Designing a Minibinder Against a Bacterial TetR Family Regulator

A phenylalanine sits on a helical face of this bacterial TetR family transcriptional regulator, with a glutamate and an arginine close by. A 66-residue minibinder meets that face, mainly through its first and third helices. All structures and binding outcomes here are computational estimates, and none has been measured.

Target sequence: MTASTAGADADTTPPGWRRVDPPELSPILQAALEAFYDNGFHGTSVRQIAAKVGVTVPALYYHHKSKEGILLALLEYSTGDVLARAHAARAAAAGDPVTELANVIESIVLVMTGRVRLAAVEGEIRYASSENRLRYRVFRKGIEDLVLDIVQTGTATGVMHVSDVAETTRAVLAMCQSIPRWFHDDGPLTPQLVAEKYVDIALHTVGSLPRADSD

Starting binder: RRYSRQEVIDDFHRLQKRAAKAKTLEEALRLIRRFGRKHPANGEFAAGLVGYFTFRVRKRFRRRAQ

The phenylalanine is target F139, and its neighbours are E76 and R135. Every replacement is made in the binder, and each trial is compared with the parent sequence, the best design up to that point.

Problem: How does the affinity of a G48P/F12I variant compare with that of the parent sequence?

Solution: Predicted affinity is far lower, and no reliable complex emerges. Binder F12, in helix 1, rests on target F139, while G48, in helix 3, grazes target A84 and H87. Proline may disrupt the helix, or isoleucine may cover F139 poorly; the trial cannot separate them.

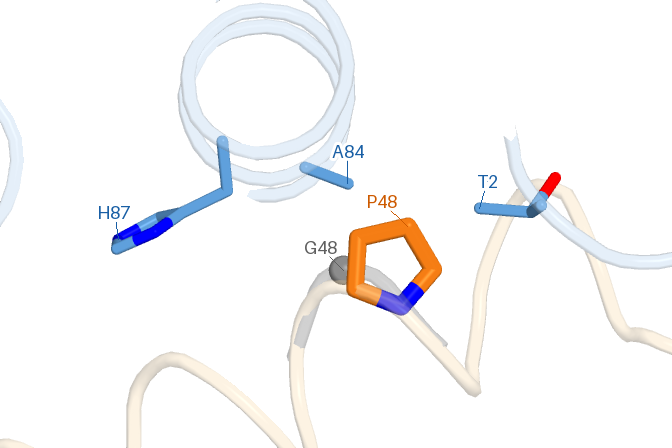
G48P near target A84 and H87, with the old side chain gray, the new one orange and target residues blue. Only one of the repeated predictions is pictured each time, with dashes for its possible hydrogen bonds; the discussion ignores those that don't recur across predictions.

Problem: Does R5F/R64L loosen the binder's grip?

Solution: No, the predicted grip tightens, and this becomes the parent sequence. In helix 1, R5 lies against target Y77 and forms a salt bridge with target D81. F5 gives up the bridge but touches both Y77 and target E24. Position 64 has no lasting target contact either way, so aromatic packing is the likelier, though unisolated, cause.

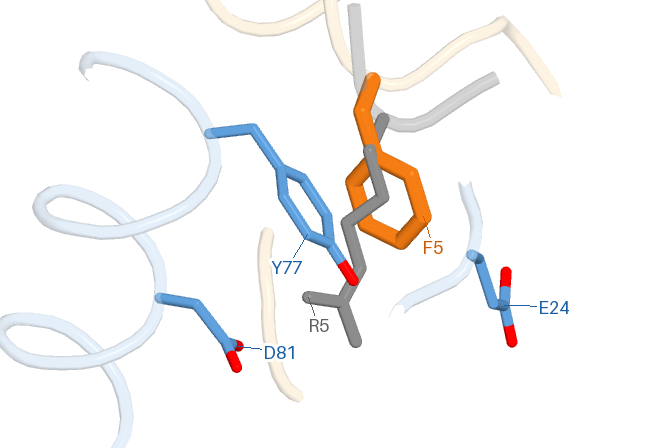
R5F with target E24, Y77 and D81.

Problem: Is F5I/L49D bad news for binding?

Solution: Yes, predicted binding suffers badly, leaving no trustworthy pose. Isoleucine removes the ring beside target Y77. In helix 3, L49 brushes target G80, A84 and F139, nonpolar surroundings where aspartate's charge is probably costly. Either replacement could be responsible.

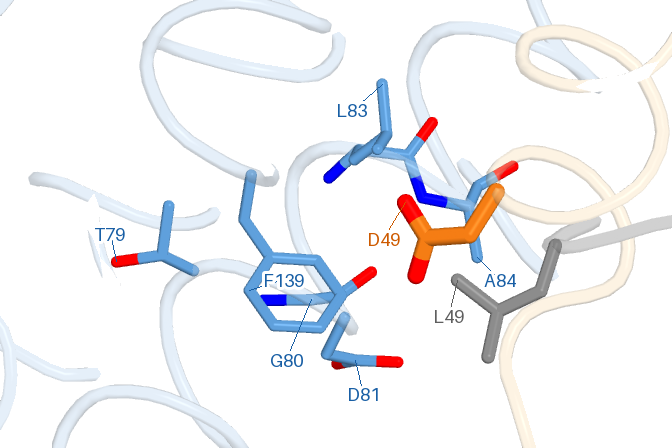
L49D laid onto the parent's pose, near target G80, A84 and F139.

Problem: Does F45L help or harm binding?

Solution: It greatly harms predicted binding, and the binder finds no dependable placement. F45, in helix 3, lies over target G80 and D81. Glycine leaves the target backbone open to a flat ring, and leucine probably cannot cover that surface as well.

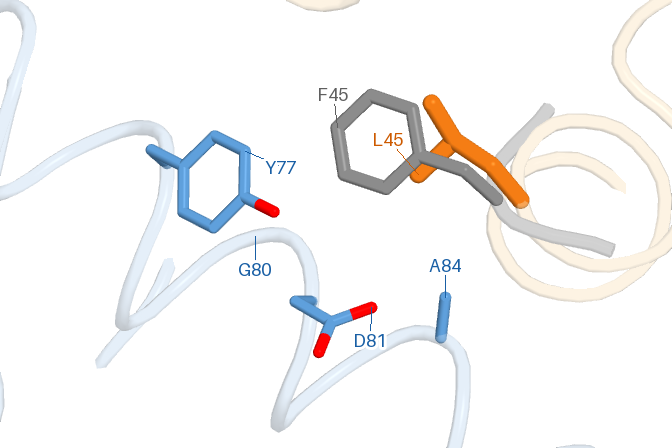
F45L with target Y77, G80, D81 and A84.

Problem: Imagine that only R2K is made. What happens to affinity?

Solution: Predicted affinity is roughly unchanged, and the parent sequence stays. R2, in the opening loop, forms a salt bridge with target E24, which lysine hardly reaches. Elsewhere, the backbone of binder G51 gains a hydrogen bond to target H87, and binder Q16 loses its packing with target V138. The bridge appears dispensable, or these changes offset it.

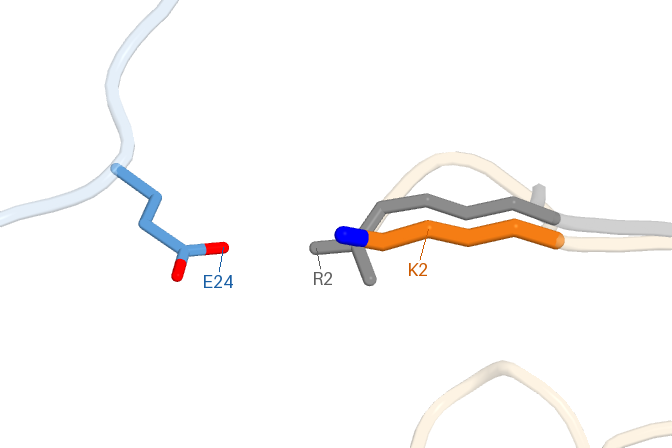
R2K beside target E24.

Problem: Would a Y52L variant lose its hold?

Solution: Yes, the predicted hold is far weaker, with no credible docking. Y52, in helix 3, sits against target L83 and G142. Leucine is still hydrophobic, so the loss suggests that this spot needs tyrosine's reach, flat ring or hydroxyl.

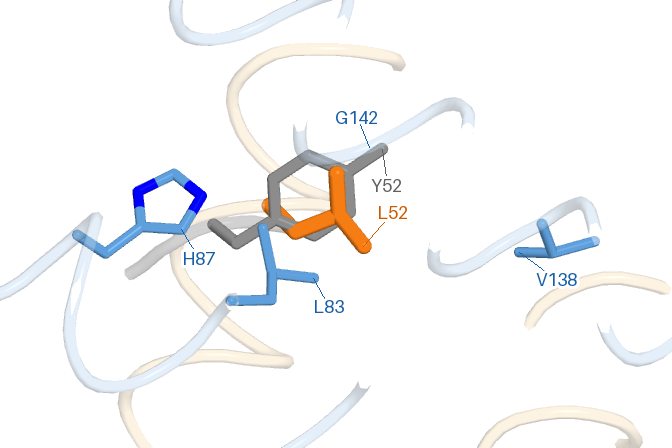
Y52L with target L83, H87, V138 and G142.

Problem: Does F5Y/E44S spell trouble?

Solution: Yes, predicted binding declines. Y5 meets target E24 and Y77 just as F5 does. In helix 3, E44 skims target G16, W17 and A84, while the shorter serine skims only A84. These small differences do not clearly explain the decline.

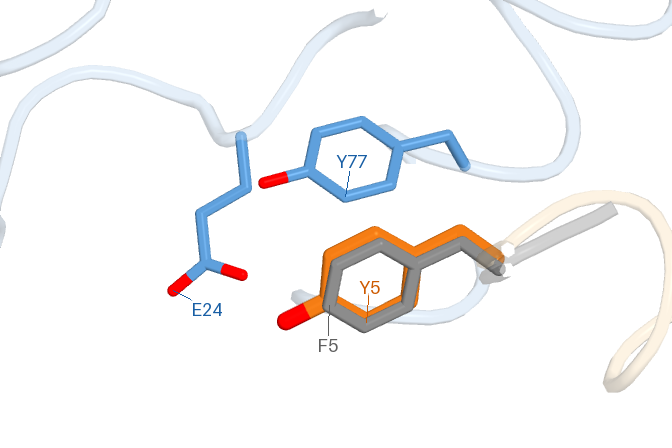
F5Y with target E24 and Y77.

Problem: Is H13F a help or a hindrance?

Solution: It helps predicted binding greatly and enters the parent sequence. H13, in helix 1, hydrogen-bonds to target E76 and leans on target R135 and F139. Phenylalanine drops the bond, keeps the packing and adds target V138, suggesting that this patch prefers a nonpolar ring. Binder D10 also no longer sits close to the like charge of E76, and binder E44 settles against target G16, although binder Q16 slips from V138.

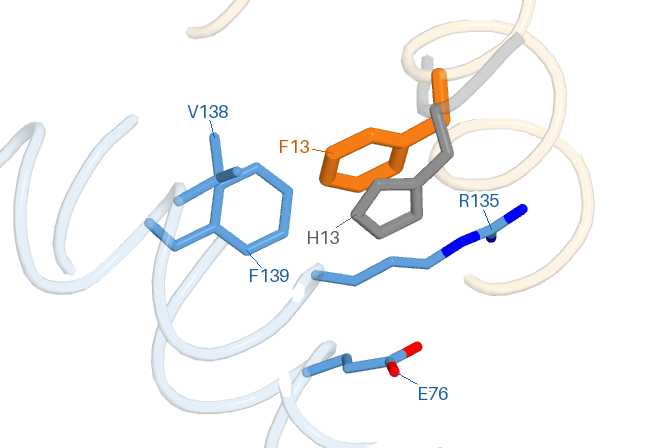
H13F with target E76, R135, V138 and F139.

Problem: How does affinity compare after P40R/E44V?

Solution: Predicted affinity is higher, and both replacements carry forward. Loop position 40 makes no persistent target contact before or after. E44 touches target G16 and hydrogen-bonds to its backbone; valine trades that bond for packing against both G16 and target R85. That fit plausibly helps, though R40 may contribute indirectly.

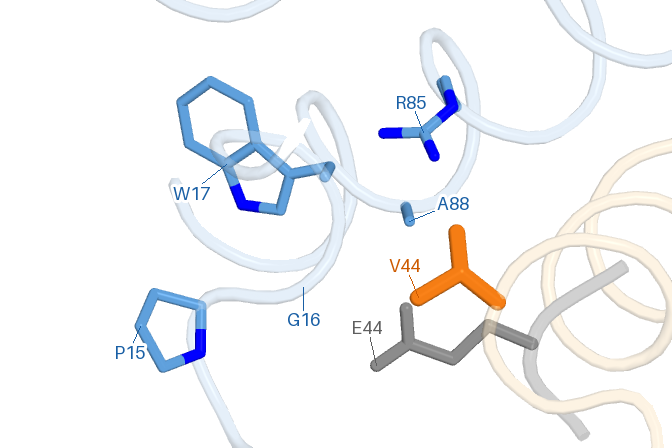
E44V with target G16, W17, R85 and A88.

Problem: Does the grip slacken with V44G?

Solution: Yes, the predicted grip loosens. Glycine gives up valine's contacts with target G16 and R85 and only grazes target A84. Valine therefore seems useful in itself, through its packing or because glycine makes a helix less stable.

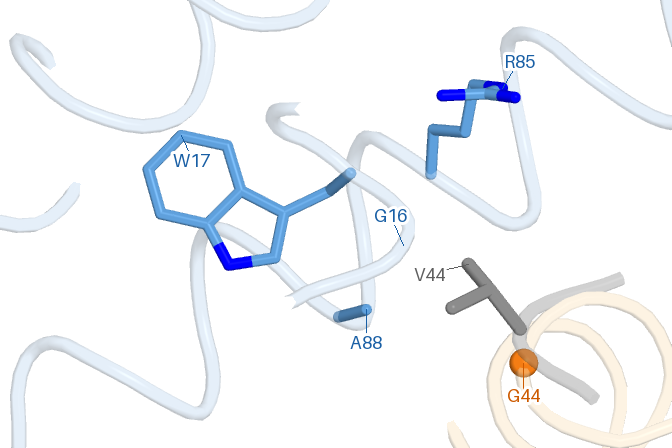
V44G with target G16, W17, R85 and A88.

Problem: Is I9F bad for binding?

Solution: Yes, predicted binding falls sharply. I9, in helix 1, nestles against target E76 and F139. Phenylalanine also reaches target Y77 and G80, but binder F45 loses G80, and binder Y52 loses a hydrogen bond to the backbone of target V138. The larger ring apparently crowds out other interactions.

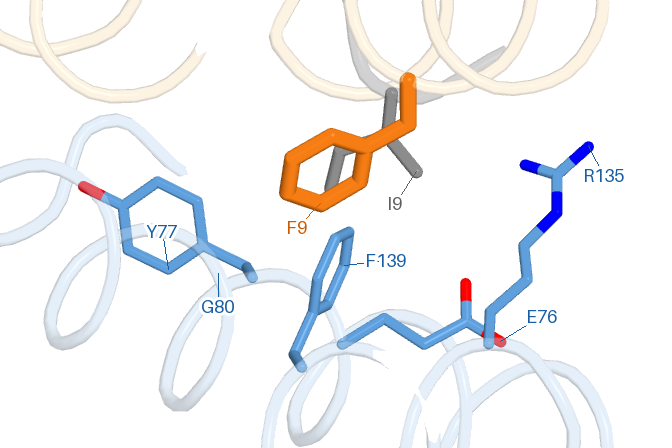
I9F with target E76, Y77, G80 and F139.

Problem: Does D10I/R56M aid or hurt binding?

Solution: It hurts predicted binding severely, and no convincing complex forms. D10, in helix 1, makes a salt bridge with target R135 that isoleucine cannot supply. R56, in helix 3, has only glancing contact with target V138. The lost bridge is the natural suspect, but neither replacement is tested alone.

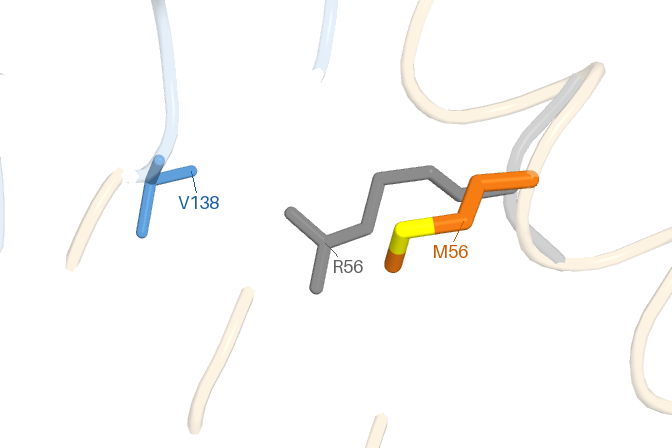
R56M laid onto the parent's pose, near target V138.

Problem: Suppose the only difference is I9T. Where does affinity go?

Solution: Predicted affinity is lower, and the binder shifts. Threonine touches target R135 and F139 in place of E76 and F139. Binder R2 switches its salt bridge from target E24 to E76, binder F5 moves from target Y77 to L72 and L75, and binder F12 leaves F139. The smaller, more polar residue seems less able to seat helix 1.

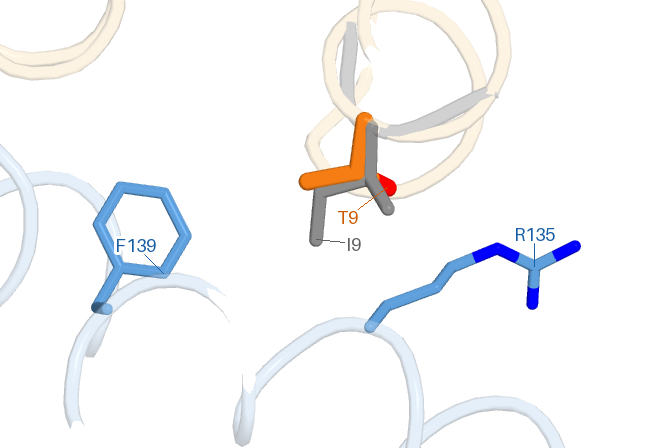
I9T with target R135 and F139, the old binder laid onto the new pose.

Problem: Would I9M/Q16W cost the binder its grip?

Solution: Yes, the predicted grip is much looser. Methionine keeps isoleucine's contacts with target E76 and F139, and tryptophan, also in helix 1, presses against target V138, which glutamine only brushes. The contacts do not account for this result.

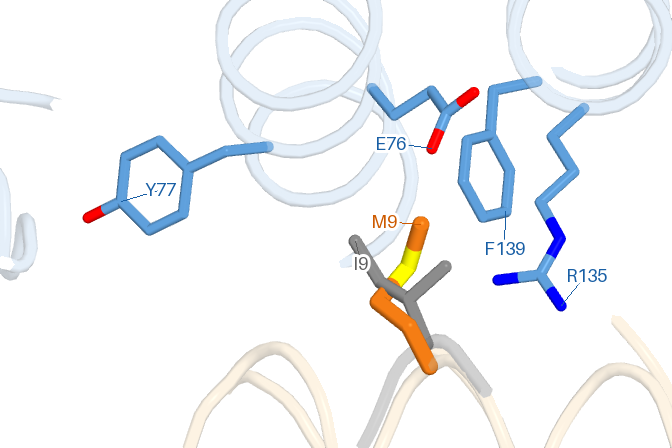
I9M with target E76, Y77, R135 and F139.

Problem: Is F13Y/F55S unwelcome news?

Solution: Yes, predicted binding drops steeply. Y13 hydrogen-bonds to target E76 and keeps R135 but leaves V138 and F139. In helix 3, F55 covers target H87, D145 and D149, whereas serine scarcely meets H87. Binder Y52 gains a backbone hydrogen bond to H87, but binder I9, D10 and L49 lose target E76, R135 and A84, respectively. Both replacements may contribute.

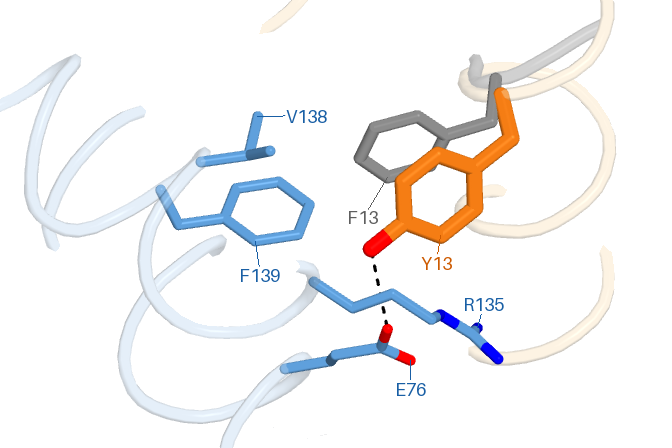
F13Y with target E76, R135, V138 and F139.

Problem: Does I9Q/G48N improve or impair binding?

Solution: It strongly impairs predicted binding, and the pose becomes uncertain. Glutamine puts a polar amide beside target F139, where isoleucine fits. Asparagine adds bulk where glycine passes close to target A84 and H87. Either could upset the interface.

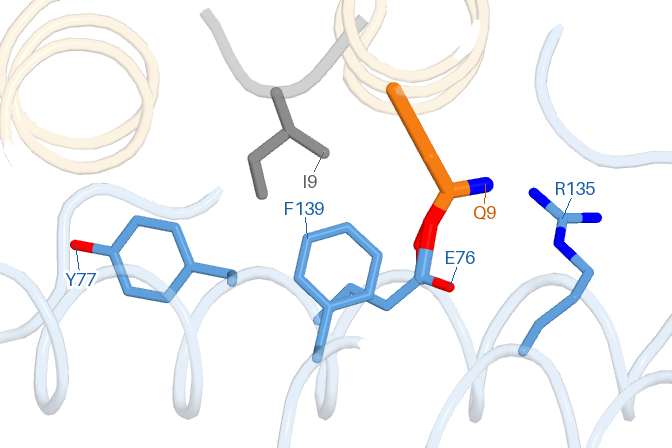
I9Q with target E76, Y77, R135 and F139.

Problem: What affinity should we expect from R2L/F13Y?

Solution: Predicted affinity is far lower. Leucine forfeits the salt bridge to target E24. Y13 hydrogen-bonds to target E76 and the R135 backbone and keeps F139, but leaves V138. Binder V44 loses target R85, and again binder I9 loses E76 and binder D10 loses its R135 bridge. That repetition suggests the hydroxyl disturbs its neighbours, although F13Y is never tested alone.

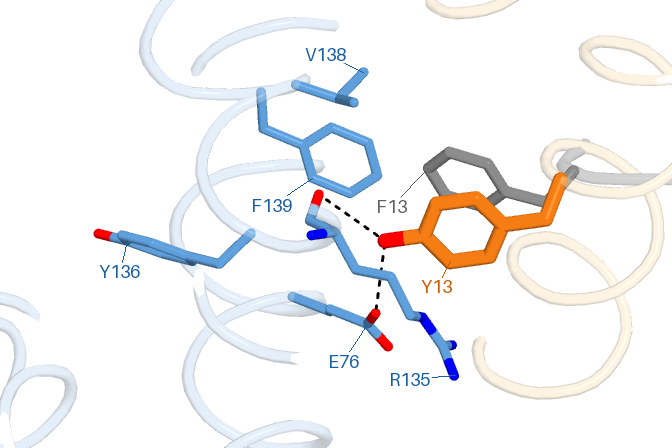
F13Y with target E76, R135, V138 and F139.

Problem: Does R2S/F5H weaken the hold?

Solution: Yes, the predicted hold weakens. Serine has no stable target contact to replace the bridge to target E24. Histidine keeps phenylalanine's contact with target Y77 and touches E24, but is smaller and more polar. Either change may explain the loss.

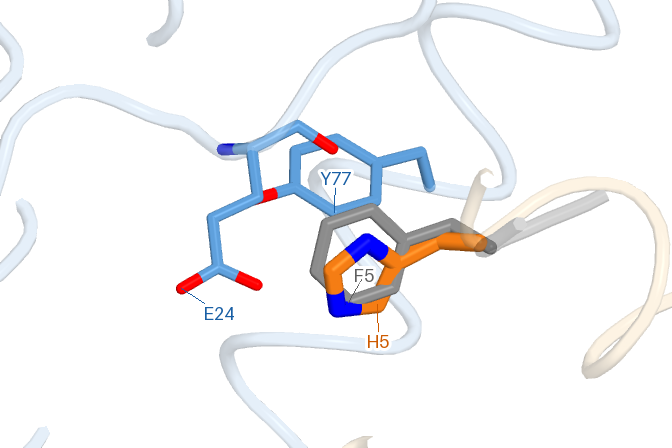
F5H with target E24 and Y77.

The best design overall carries R5F/H13F/P40R/E44V/R64L. Its modelled interface is confident, and its predicted binding is far better than that of the starting binder.

Final binder: RRYSFQEVIDDFFRLQKRAAKAKTLEEALRLIRRFGRKHRANGVFAAGLVGYFTFRVRKRFRRLAQ

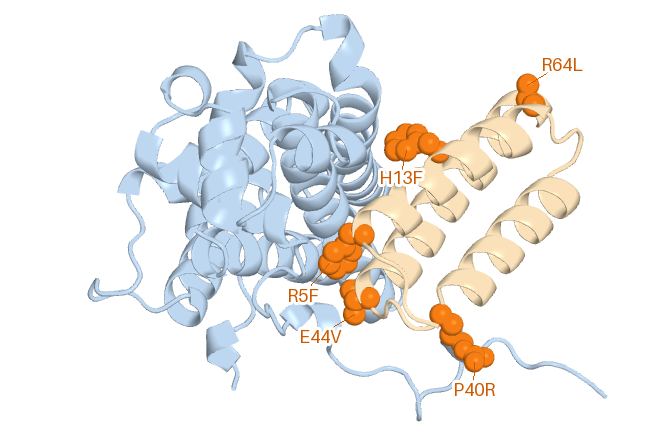
The final complex, with the target pale blue, the binder pale orange and side chains that differ from the start as orange spheres.

The predictions favor well-fitted aromatic and nonpolar side chains. On binder helix 1, that means phenylalanine at 13 against target R135, V138 and F139, and isoleucine at 9 against target E76 and F139. On helix 3, it means valine at 44 by target G16 and R85, phenylalanine at 45 over target Y77, G80 and D81, and tyrosine at 52 against target L83, H87 and G142.

Evidence from paired replacements is less certain, but favors keeping binder F5 on target Y77, F12 on target F139, L49 by target A84 and F55 across target H87, D145 and D149. It also supports a small residue at binder position 48, the bridge from binder D10 to target R135, and a positive charge at binder position 2 near target E24.

The predictions argue against leucine at binder positions 45 and 52, glycine at 44, a bulkier or more polar residue at 9, and probably a hydroxyl on the ring at 13. On this surface, an added contact or hydrogen bond can come at the expense of those around it.